The target is a MoaD/ThiS family protein from a Candidatus Bathyarchaeota archaeon: MSVTVKFVGSLRNLTGRGRITLKVDGEKALKEIIDMIIKDFPKTNVLLDPELKNPKPNTLIIVNEKEISVLNGLETIIKDGDEIVFVPVSHGG

The starting binder is a nanobody, numbered sequentially along its chain, as the target is: QVQLVESGGGLVQAGGSLRLSCAASGITFRIDIMAWYRQDPGKQRALVARILRLGSTAYDDSVKGRFTISRDNAKNTVHLQMNSLKPEDTAVYYCNALFVDIDEEYWGQGTQVTVSS

Folding the sequences together gives this model.
């Protein structure tokens, strides 16, 4: 299956490009997709809290225009043709 | 050229309500995220509320239950309904729009909200 991944703003620096395409065998949980990204682009490890394996609170993850908090979080199943977007959250007060 | 124009700010007594509106013009790409930020003197802008294109929202803890963000995708507008206003809500409020496909972020000029005790 093929999955599109986009990195917005400063997150583009983690891969050197704003967009990558992953070829994946079968459907995977989002966490597994992120692990695959980290293997190819080790700087992307900052997208997860290493001790808790959770998304960093300063990064928004959107799957097919829905934030993962309204899906299954990191356990959201990623399917053929899905779009994953990583967005830095503007610093709050 | 993309422009964001805020309206609806002003002076209101504590406990009152305001509805902020932001109209986006010059739109040739979808707006993925629309948001309201506030800025206090000498501080960085802080997120108040954001809304994704399909309606997912998030709020700063200080405004949960009092403020409601909404958007109209056909009109490219975003609104902030501000209820039960407190003096600490006094700030300049900015409309913000993020376009993922072109990696662009735009800001309005801001609208003053002043809540008197």
């Amino acid at each position: 299956m093929s999955v599109t991944v986009k990195f917005v703003g400063s997150l583009r620096n983690l891969t050197g490009r704003g967009r990558i395409t992953l070829k994946v065998d079968g459907e995977k949980a989002l966490k597994e997709i992120i692990d695959m990204i980290i293997k190819d682009f080790p700087k992307t490890n900052v997208l997860l809290d290493p001790e808790l394996k959770n998304p960093k609170p300063n990064t928004l993850i959107i799957v097919n225009e829905k934030e993962i908090s309204v899906l299954n979080g990191l356990e959201t199943i990623i399917k053929d043709g899905d779009e994953i977007v990583f967005v830095p959250v503007s610093h709050g007060g | 050229q993309v422009q964001l124009v805020e309206s609806g700010g002003g002076l209101v007594q504590a406990g009152g309500s305001l509805r902020l509106s932001c109209a986006a013009s010059g739109i040739t790409f979808r707006i993925d995220i629309m948001a309201w930020y506030r800025q206090d003197p000498g501080k960085q802008r802080a997120l108040v509320a954001r809304i994704l294109r399909l309606g997912s929202t998030a709020y700063d803890d200080s405004v949960k239950g009092r403020f409601t963000i909404s958007r109209d995708n056909a009109k490219n507008t975003v609104h902030l309904q501000m209820n039960s206003l407190k003096p600490e809500d006094t700030a300049v409020y900015y409309c913000n729009a993020l376009f993922v496909d072109i990696d662009e972020e735009y800001w309005g000029q801001g609208t003053q909200v002043t809540v008197s005790s």

The site on the target centers on a nonpolar patch of strand residues: Val8, Leu60, Ile62, Val85 and Val87. Lys6 and Arg12 bring positive charge to its surroundings, and Glu65, Glu67 and Glu83 bring negative charge. The binder approaches with all three of its loops, CDR1, CDR2 and CDR3. All the structures and outcomes here come from computation, and none has been measured. Each design is made from, and compared with, the best so far, which we call the reference.

If you tried Ser56 to Val in the binder, what outcome for binding would you anticipate?

Prediction: an improvement. In CDR2, serine only grazes the target's Glu67 and Val70, whereas valine rests against Lys66 and Val70. The added nonpolar contact probably outweighs a lost salt bridge between binder Arg50 and target Glu67. This design becomes the reference.

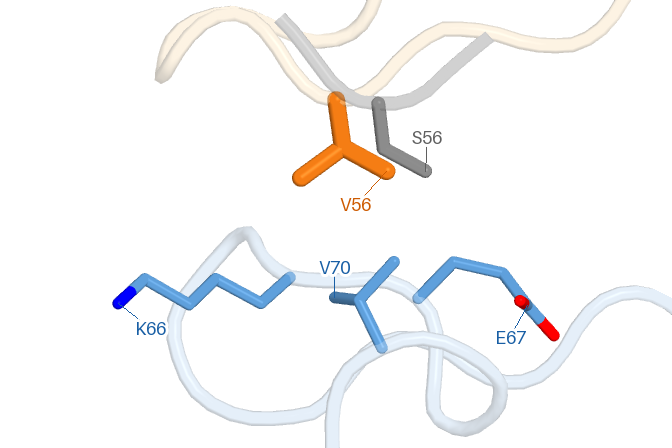
Ser56 to Val near target Lys66, Glu67 and Val70, with the old side chain gray, the new one orange and target residues blue. Throughout, dashed lines are the polar contacts of just the one model drawn; the discussion ignores those that don't recur across predictions.

Can you tell me whether the Arg30 to Leu variant gains or loses affinity for the target?

Prediction: it loses a great deal, and no reliable complex emerges. This CDR1 arginine sits near the target's like-charged Lys6 but forms salt bridges with Glu65 and Glu83. Leucine can form neither, and this reference seems to depend on them. Arg30 stays.

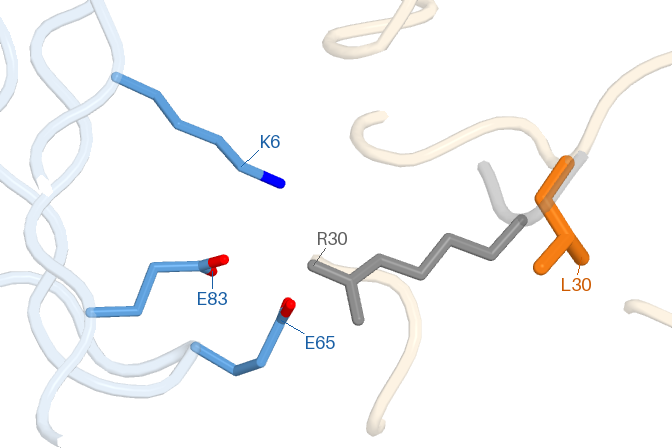
Arg30 to Leu, with target Lys6, Glu65 and Glu83.

Would you estimate that Arg53 to Ala improves, impairs or maintains binding?

Prediction: it likely impairs binding severely. Arg53, in CDR2, lies against the target's Glu65 and pairs with its charge. Alanine has neither the reach nor the charge, which may be why the model can no longer place the binder with confidence. The reference is unchanged.

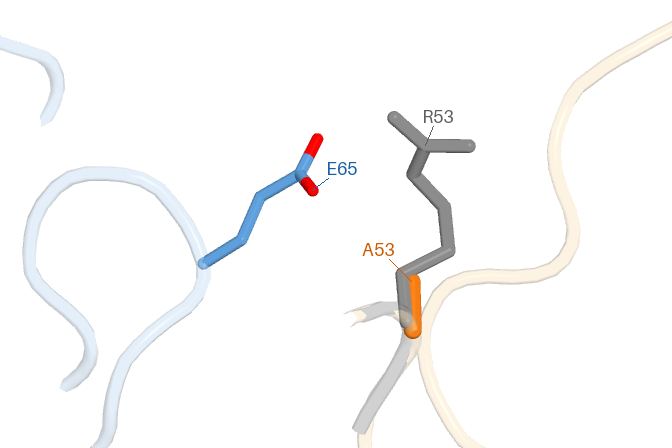
Arg53 to Ala, with target Glu65.

Would Ile33 to Leu together with Leu98 to Glu be a step backward for this binder?

Prediction: yes, binding worsens sharply, leaving no dependable placement. Ile33, in CDR1, lightly brushes the target's Leu60, Ile62 and Val87, while Leu98, in CDR3, leans on Val8. Burying a charge against valine is the likelier problem, though this design cannot separate the two changes. Neither is kept.

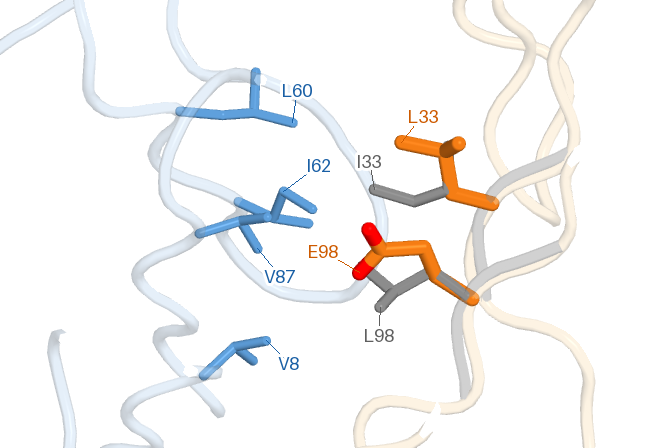
Leu98 to Glu and Ile33 to Leu, laid onto the earlier design's pose, with target Val8, Leu60, Ile62 and Val87.

Does combining Asp32 to Arg, Val56 to Gln and Val100 to Gln disrupt the binder's association with the target?

Prediction: no, association is promoted. Asp32, in CDR1, sits close to the target's like-charged Glu65; arginine instead pairs with Glu83 and lies across Val85, although it comes near Lys6. Gln56 keeps contact with target Val70 and adds hydrogen bonds to Ser69 and to Glu67, including its backbone. In CDR3, Gln100 gives up valine's contacts with target Lys6, Val8 and Val85.

Elsewhere in the binder, Asp103 replaces Asp101 as the partner of target Lys6, and Arg30 loses its bridge to target Glu65. No single change can claim the gain, and all three enter the reference.

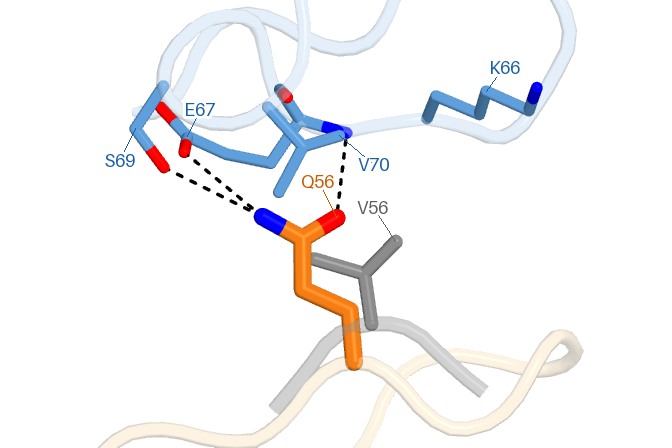
Val56 to Gln, with target Lys66, Glu67, Ser69 and Val70.

What would you anticipate for binding if you now tried Arg30 to Tyr?

Prediction: essentially no change. By now Arg30 only skims the target's Glu65. Tyrosine finds no lasting partner, but binder Arg32 picks up a salt bridge to that glutamate. Position 30 probably matters less with another arginine close by. The reference keeps Arg30.

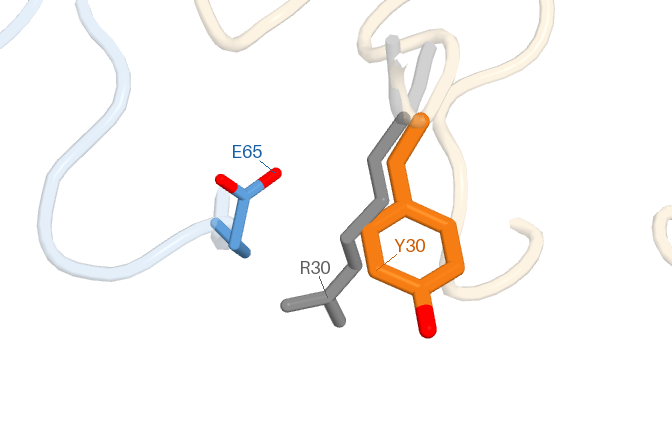
Arg30 to Tyr, with target Glu65.

Does the Asp101 to Phe variant gain or lose affinity?

Prediction: it loses heavily, with no credible bound arrangement. This CDR3 aspartate has only fleeting contact with the target's Lys6 and Arg19, too little to explain the result. It may support the loop's shape or offset the positive charge nearby. Asp101 stays.

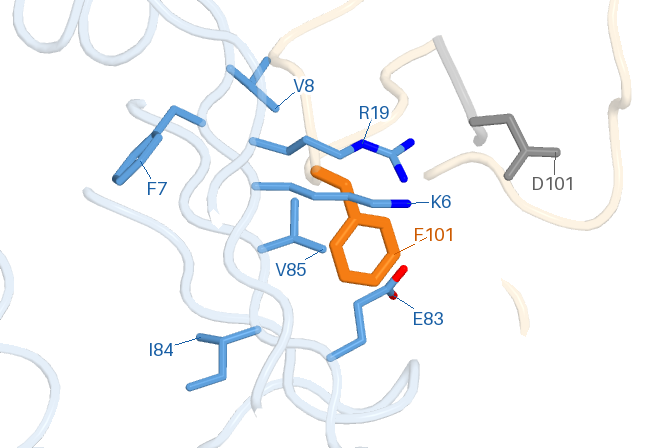
Asp101 to Phe, laid onto the earlier design's pose, with target residues including Lys6, Val8 and Arg19.

What is your estimate for Leu98 to Thr: is binding improved, impaired or maintained?

Prediction: likely much impaired, as the model finds no convincing complex. Leucine nestles against the target's Val8 and Val87. Threonine is shorter and carries a hydroxyl, so it presumably covers these nonpolar side chains poorly. We keep Leu98.

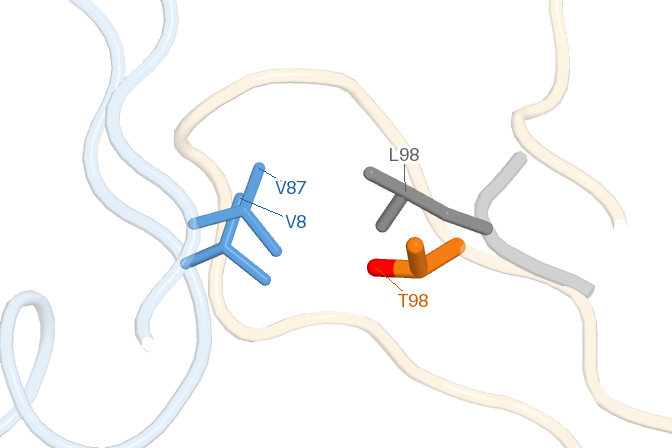
Leu98 to Thr, laid onto the earlier design's pose, with target Val8 and Val87.

Would Arg32 to Trp plus Asp103 to Tyr be a step backward?

Prediction: yes, a long one, and the binder settles in a different position. Trp32 loses arginine's hold on the target's Glu83 and Val85. In CDR3, Tyr103 trades a salt bridge to target Lys6 and a backbone hydrogen bond to Arg12 for contact with Gly9. Binder Gln56 also loses hydrogen bonds to target Glu67 and Ser69. Aromatic bulk seems a poor substitute for these charge pairs, though the blame cannot be divided. Both changes are dropped.

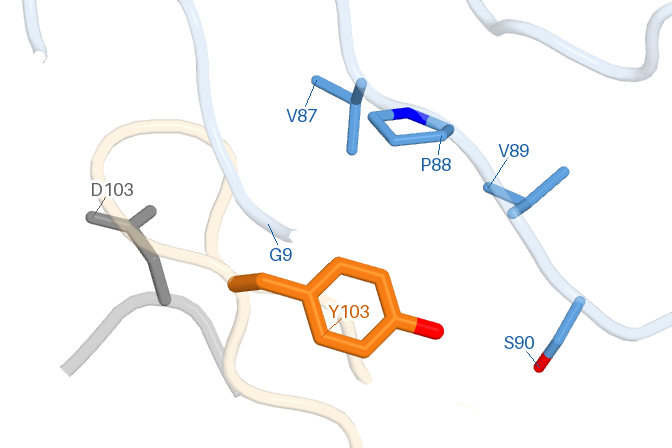
Asp103 to Tyr, with the old binder laid onto the new pose, near target Gly9 and Val87 through Ser90.

Does Asp101 to Asn with Asp103 to Leu disrupt association?

Prediction: yes, severely, and no trustworthy complex remains. The pair strips two negative charges from CDR3 where it faces the target's Lys6, Arg12 and Arg19. Losing the salt bridge from Asp103 to Lys6 is a plausible cause, but Asp101 may matter too. Both aspartates stay.

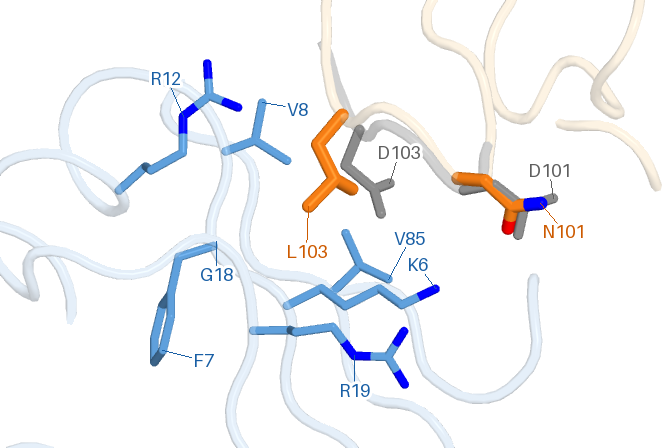
Asp103 to Leu and Asp101 to Asn, with target residues including Lys6, Arg12 and Arg19.

If you tried Arg50 to Gln, Arg53 to Glu and Leu54 to Val together, what would you anticipate?

Prediction: a decline in binding. All three lie in CDR2. The smaller Gln50 and Val54 hardly reach the target's Leu60 and Glu65, respectively, which their predecessors lie against. Glu53 turns a salt bridge with target Glu65 into a meeting of like charges. Any of these could contribute, and none is carried forward.

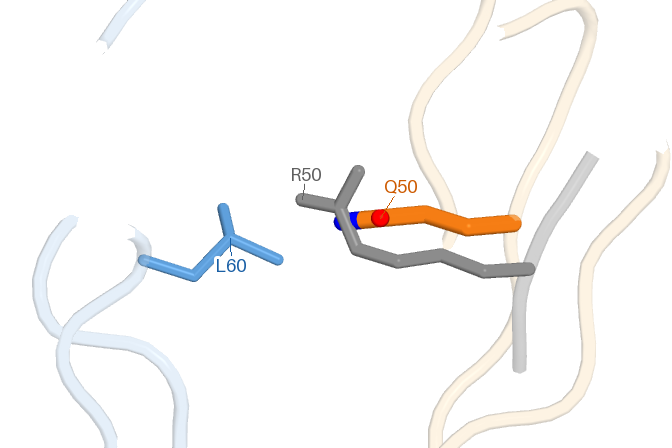
Arg50 to Gln, with target Leu60.

Can you tell me whether Ile33 to Leu, on its own, gains or loses affinity?

Prediction: it gains affinity. Its own contacts do not explain this: isoleucine sits against the target's Ile62 and Val87, while leucine merely brushes Leu60 and Ile62. The benefit may be indirect, since the binder's Arg50, Leu52 and Glu105 now settle against target Glu67, Lys66 and Val8, respectively, although Gln56 loses its hydrogen bond to Ser69. The result also points to Glu98 as the trouble in the earlier pair, albeit in a different background. Leu33 joins the reference.

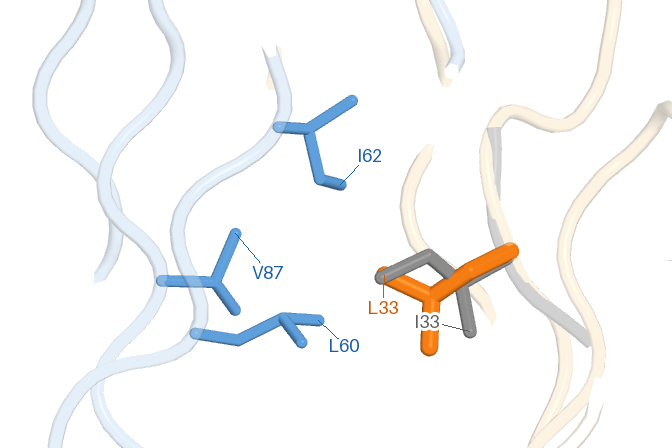
Ile33 to Leu, with target Leu60, Ile62 and Val87.

Would you estimate that Arg32 to Asn improves, impairs or maintains binding?

Prediction: it likely impairs binding greatly. Arginine stretches over the target's Ile62 and Val85 to pair with Glu83. Short, neutral asparagine keeps none of these contacts, and binder Arg50 also loses its grip on target Glu67. This isolated change suggests that position 32 needs length and positive charge. Arg32 stays.

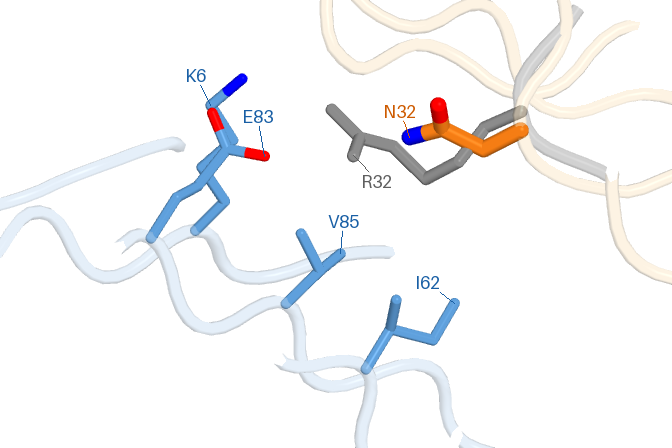
Arg32 to Asn, with target Lys6, Ile62, Glu83 and Val85.

Would Gln56 to Ser with Glu104 to Thr set this binder back?

Prediction: yes, binding worsens. Serine falls short of glutamine's hydrogen bonds to the target's Glu67 and only grazes Val70. In CDR3, threonine gives up glutamate's salt bridge to target Arg12. Binder Arg50 parts from target Glu67 as well. Either change could account for the decline, and the reference stands.

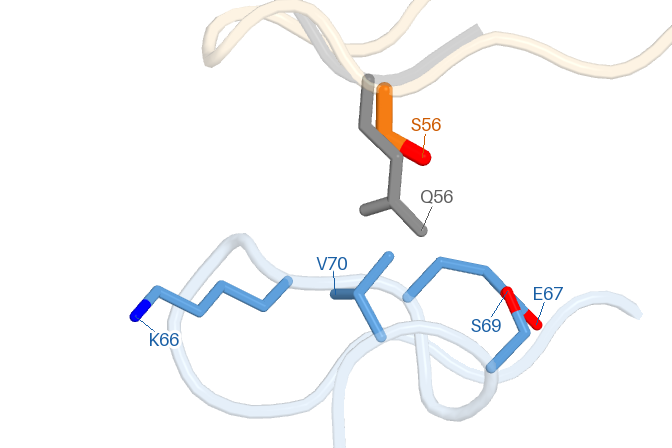
Gln56 to Ser, with target Lys66, Glu67, Ser69 and Val70.

Does Arg50 to Trp with Leu54 to Ile disrupt association?

Prediction: no, association is promoted. Tryptophan forfeits arginine's salt bridge to the target's Glu67 but still lies against both Leu60 and Glu67. Ile54 keeps contact with target Glu65 and adds Lys66, and the binder's framework residue Leu47 meets target Val89. Broad nonpolar contact appears to make up for the lost charge pair, though we cannot say which change does more. Both enter the reference.

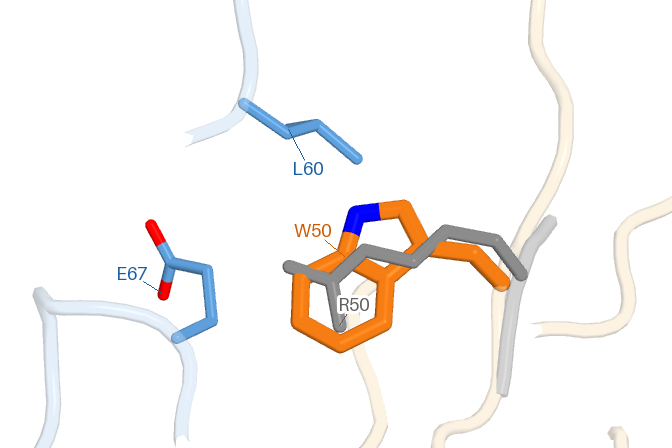
Arg50 to Trp, with target Leu60 and Glu67.

What outcome would you anticipate from Arg32 to Asp, Ile54 to Arg and Gln56 to Ser together?

Prediction: a steep decline in binding, with no reliable placement. Aspartate puts negative charge where Arg32 pairs with the target's Glu83. Arg54 replaces a nonpolar contact with positive charge beside target Lys66, and serine probably cannot keep glutamine's hydrogen bonds to Glu67. The earlier single change at position 32 makes it a strong suspect, but nothing is isolated here. All three are discarded.

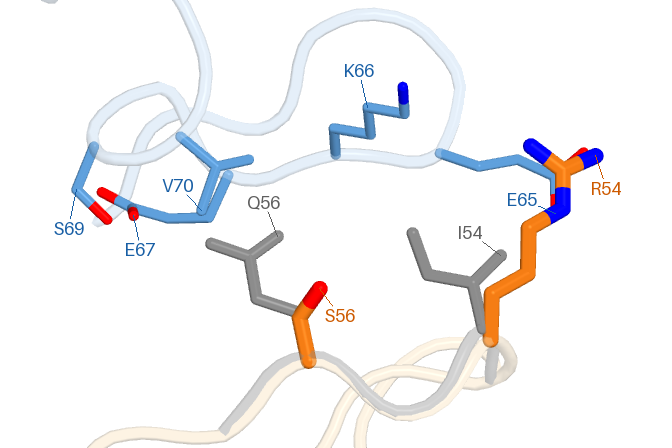
Gln56 to Ser and Ile54 to Arg, laid onto the earlier design's pose, with target Glu65, Lys66, Glu67, Ser69 and Val70.

Does the Leu98 to Ile variant gain or lose affinity?

Prediction: neither; affinity is about the same. Isoleucine covers the target's Val8 and Val87 as leucine does. Binder Arg32 gains contact with target Ile62, while binder Glu105 loses Val8. Set beside threonine and glutamate, this suggests that size and nonpolar character matter more here than branching. Leu98 remains.

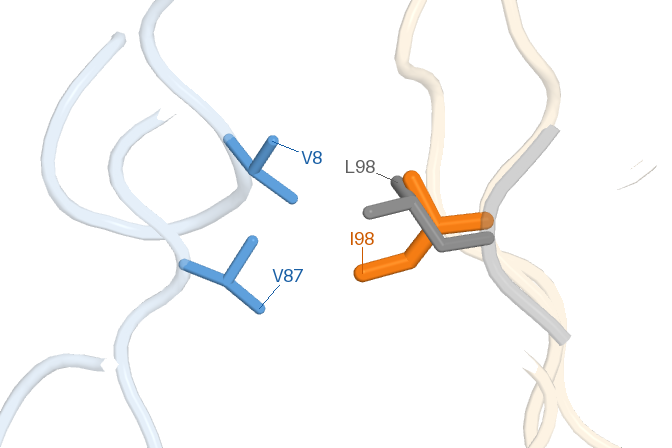
Leu98 to Ile, with target Val8 and Val87.

Would you estimate that Asp103 to Pro improves, impairs or maintains binding?

Prediction: it likely impairs binding. Proline touches the target's Arg12 and Gly18, but gives up the salt bridge to Lys6 and the backbone hydrogen bond to Arg12. Neighboring binder Ile102 loses its own backbone bond to that arginine, and a new one from Gln100 to target Lys6 seems not to compensate. Asp103 stays.

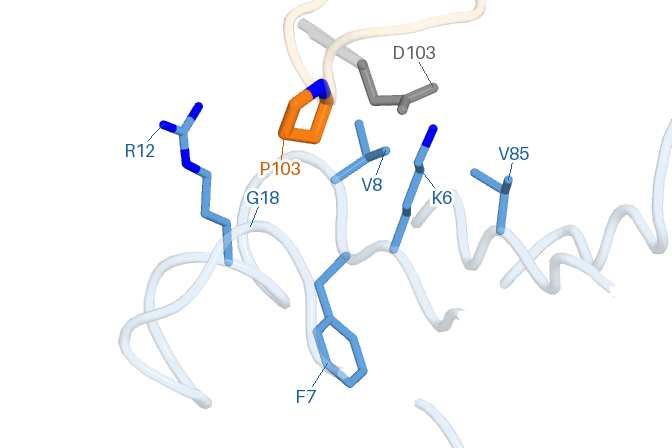
Asp103 to Pro, with target residues including Lys6, Arg12 and Gly18.

The best design overall is the reference that gained Trp50 and Ile54: QVQLVESGGGLVQAGGSLRLSCAASGITFRIRLMAWYRQDPGKQRALVAWILRIGQTAYDDSVKGRFTISRDNAKNTVHLQMNSLKPEDTAVYYCNALFQDIDEEYWGQGTQVTVSS

It differs from the start by Asp32 to Arg, Ile33 to Leu, Arg50 to Trp, Leu54 to Ile, Ser56 to Gln and Val100 to Gln. It is predicted to bind far better, through a confidently modelled interface. The framework contributes too: binder residues 44 to 47 run along target Val89, Ser90 and His91, and binder Asp60 pairs with target Lys56.

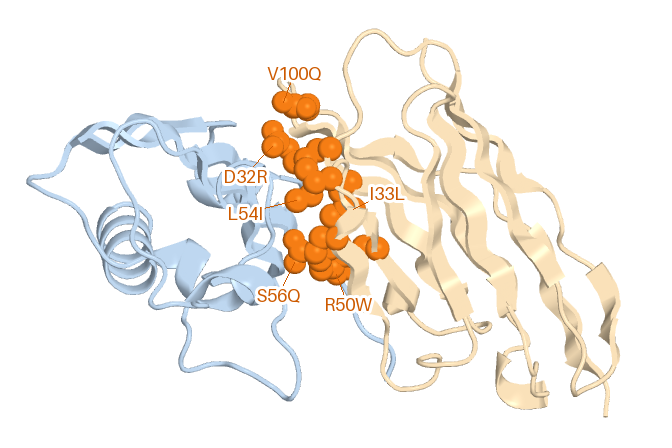
The whole final complex, with the target pale blue, the binder pale orange and side chains that differ from the start as orange spheres.

So what does this target want from a binder? The predictions favor nonpolar cover for its strands, surrounded by matching charges. Binder position 98 wants leucine or isoleucine against target Val8 and Val87, and position 32 wants arginine reaching across Val85 to Glu83. In CDR2, the favored combination is Trp50 over target Leu60 and Glu67, Leu52 and Ile54 along the stretch from Ile62 to Glu67, and Gln56 hydrogen bonding to Glu67. CDR3 does best staying acidic, with Asp103 and Glu104 meeting target Lys6 and Arg12. Leucine at 33 and aspartate at 101 are also favored, for reasons their own contacts do not reveal.

The predictions argue against polar or charged side chains at 98, short or acidic ones at 32, and replacing the CDR3 aspartates. They also warn against removing an arginine, as at 30 or 53, while it is paired with the target's Glu65.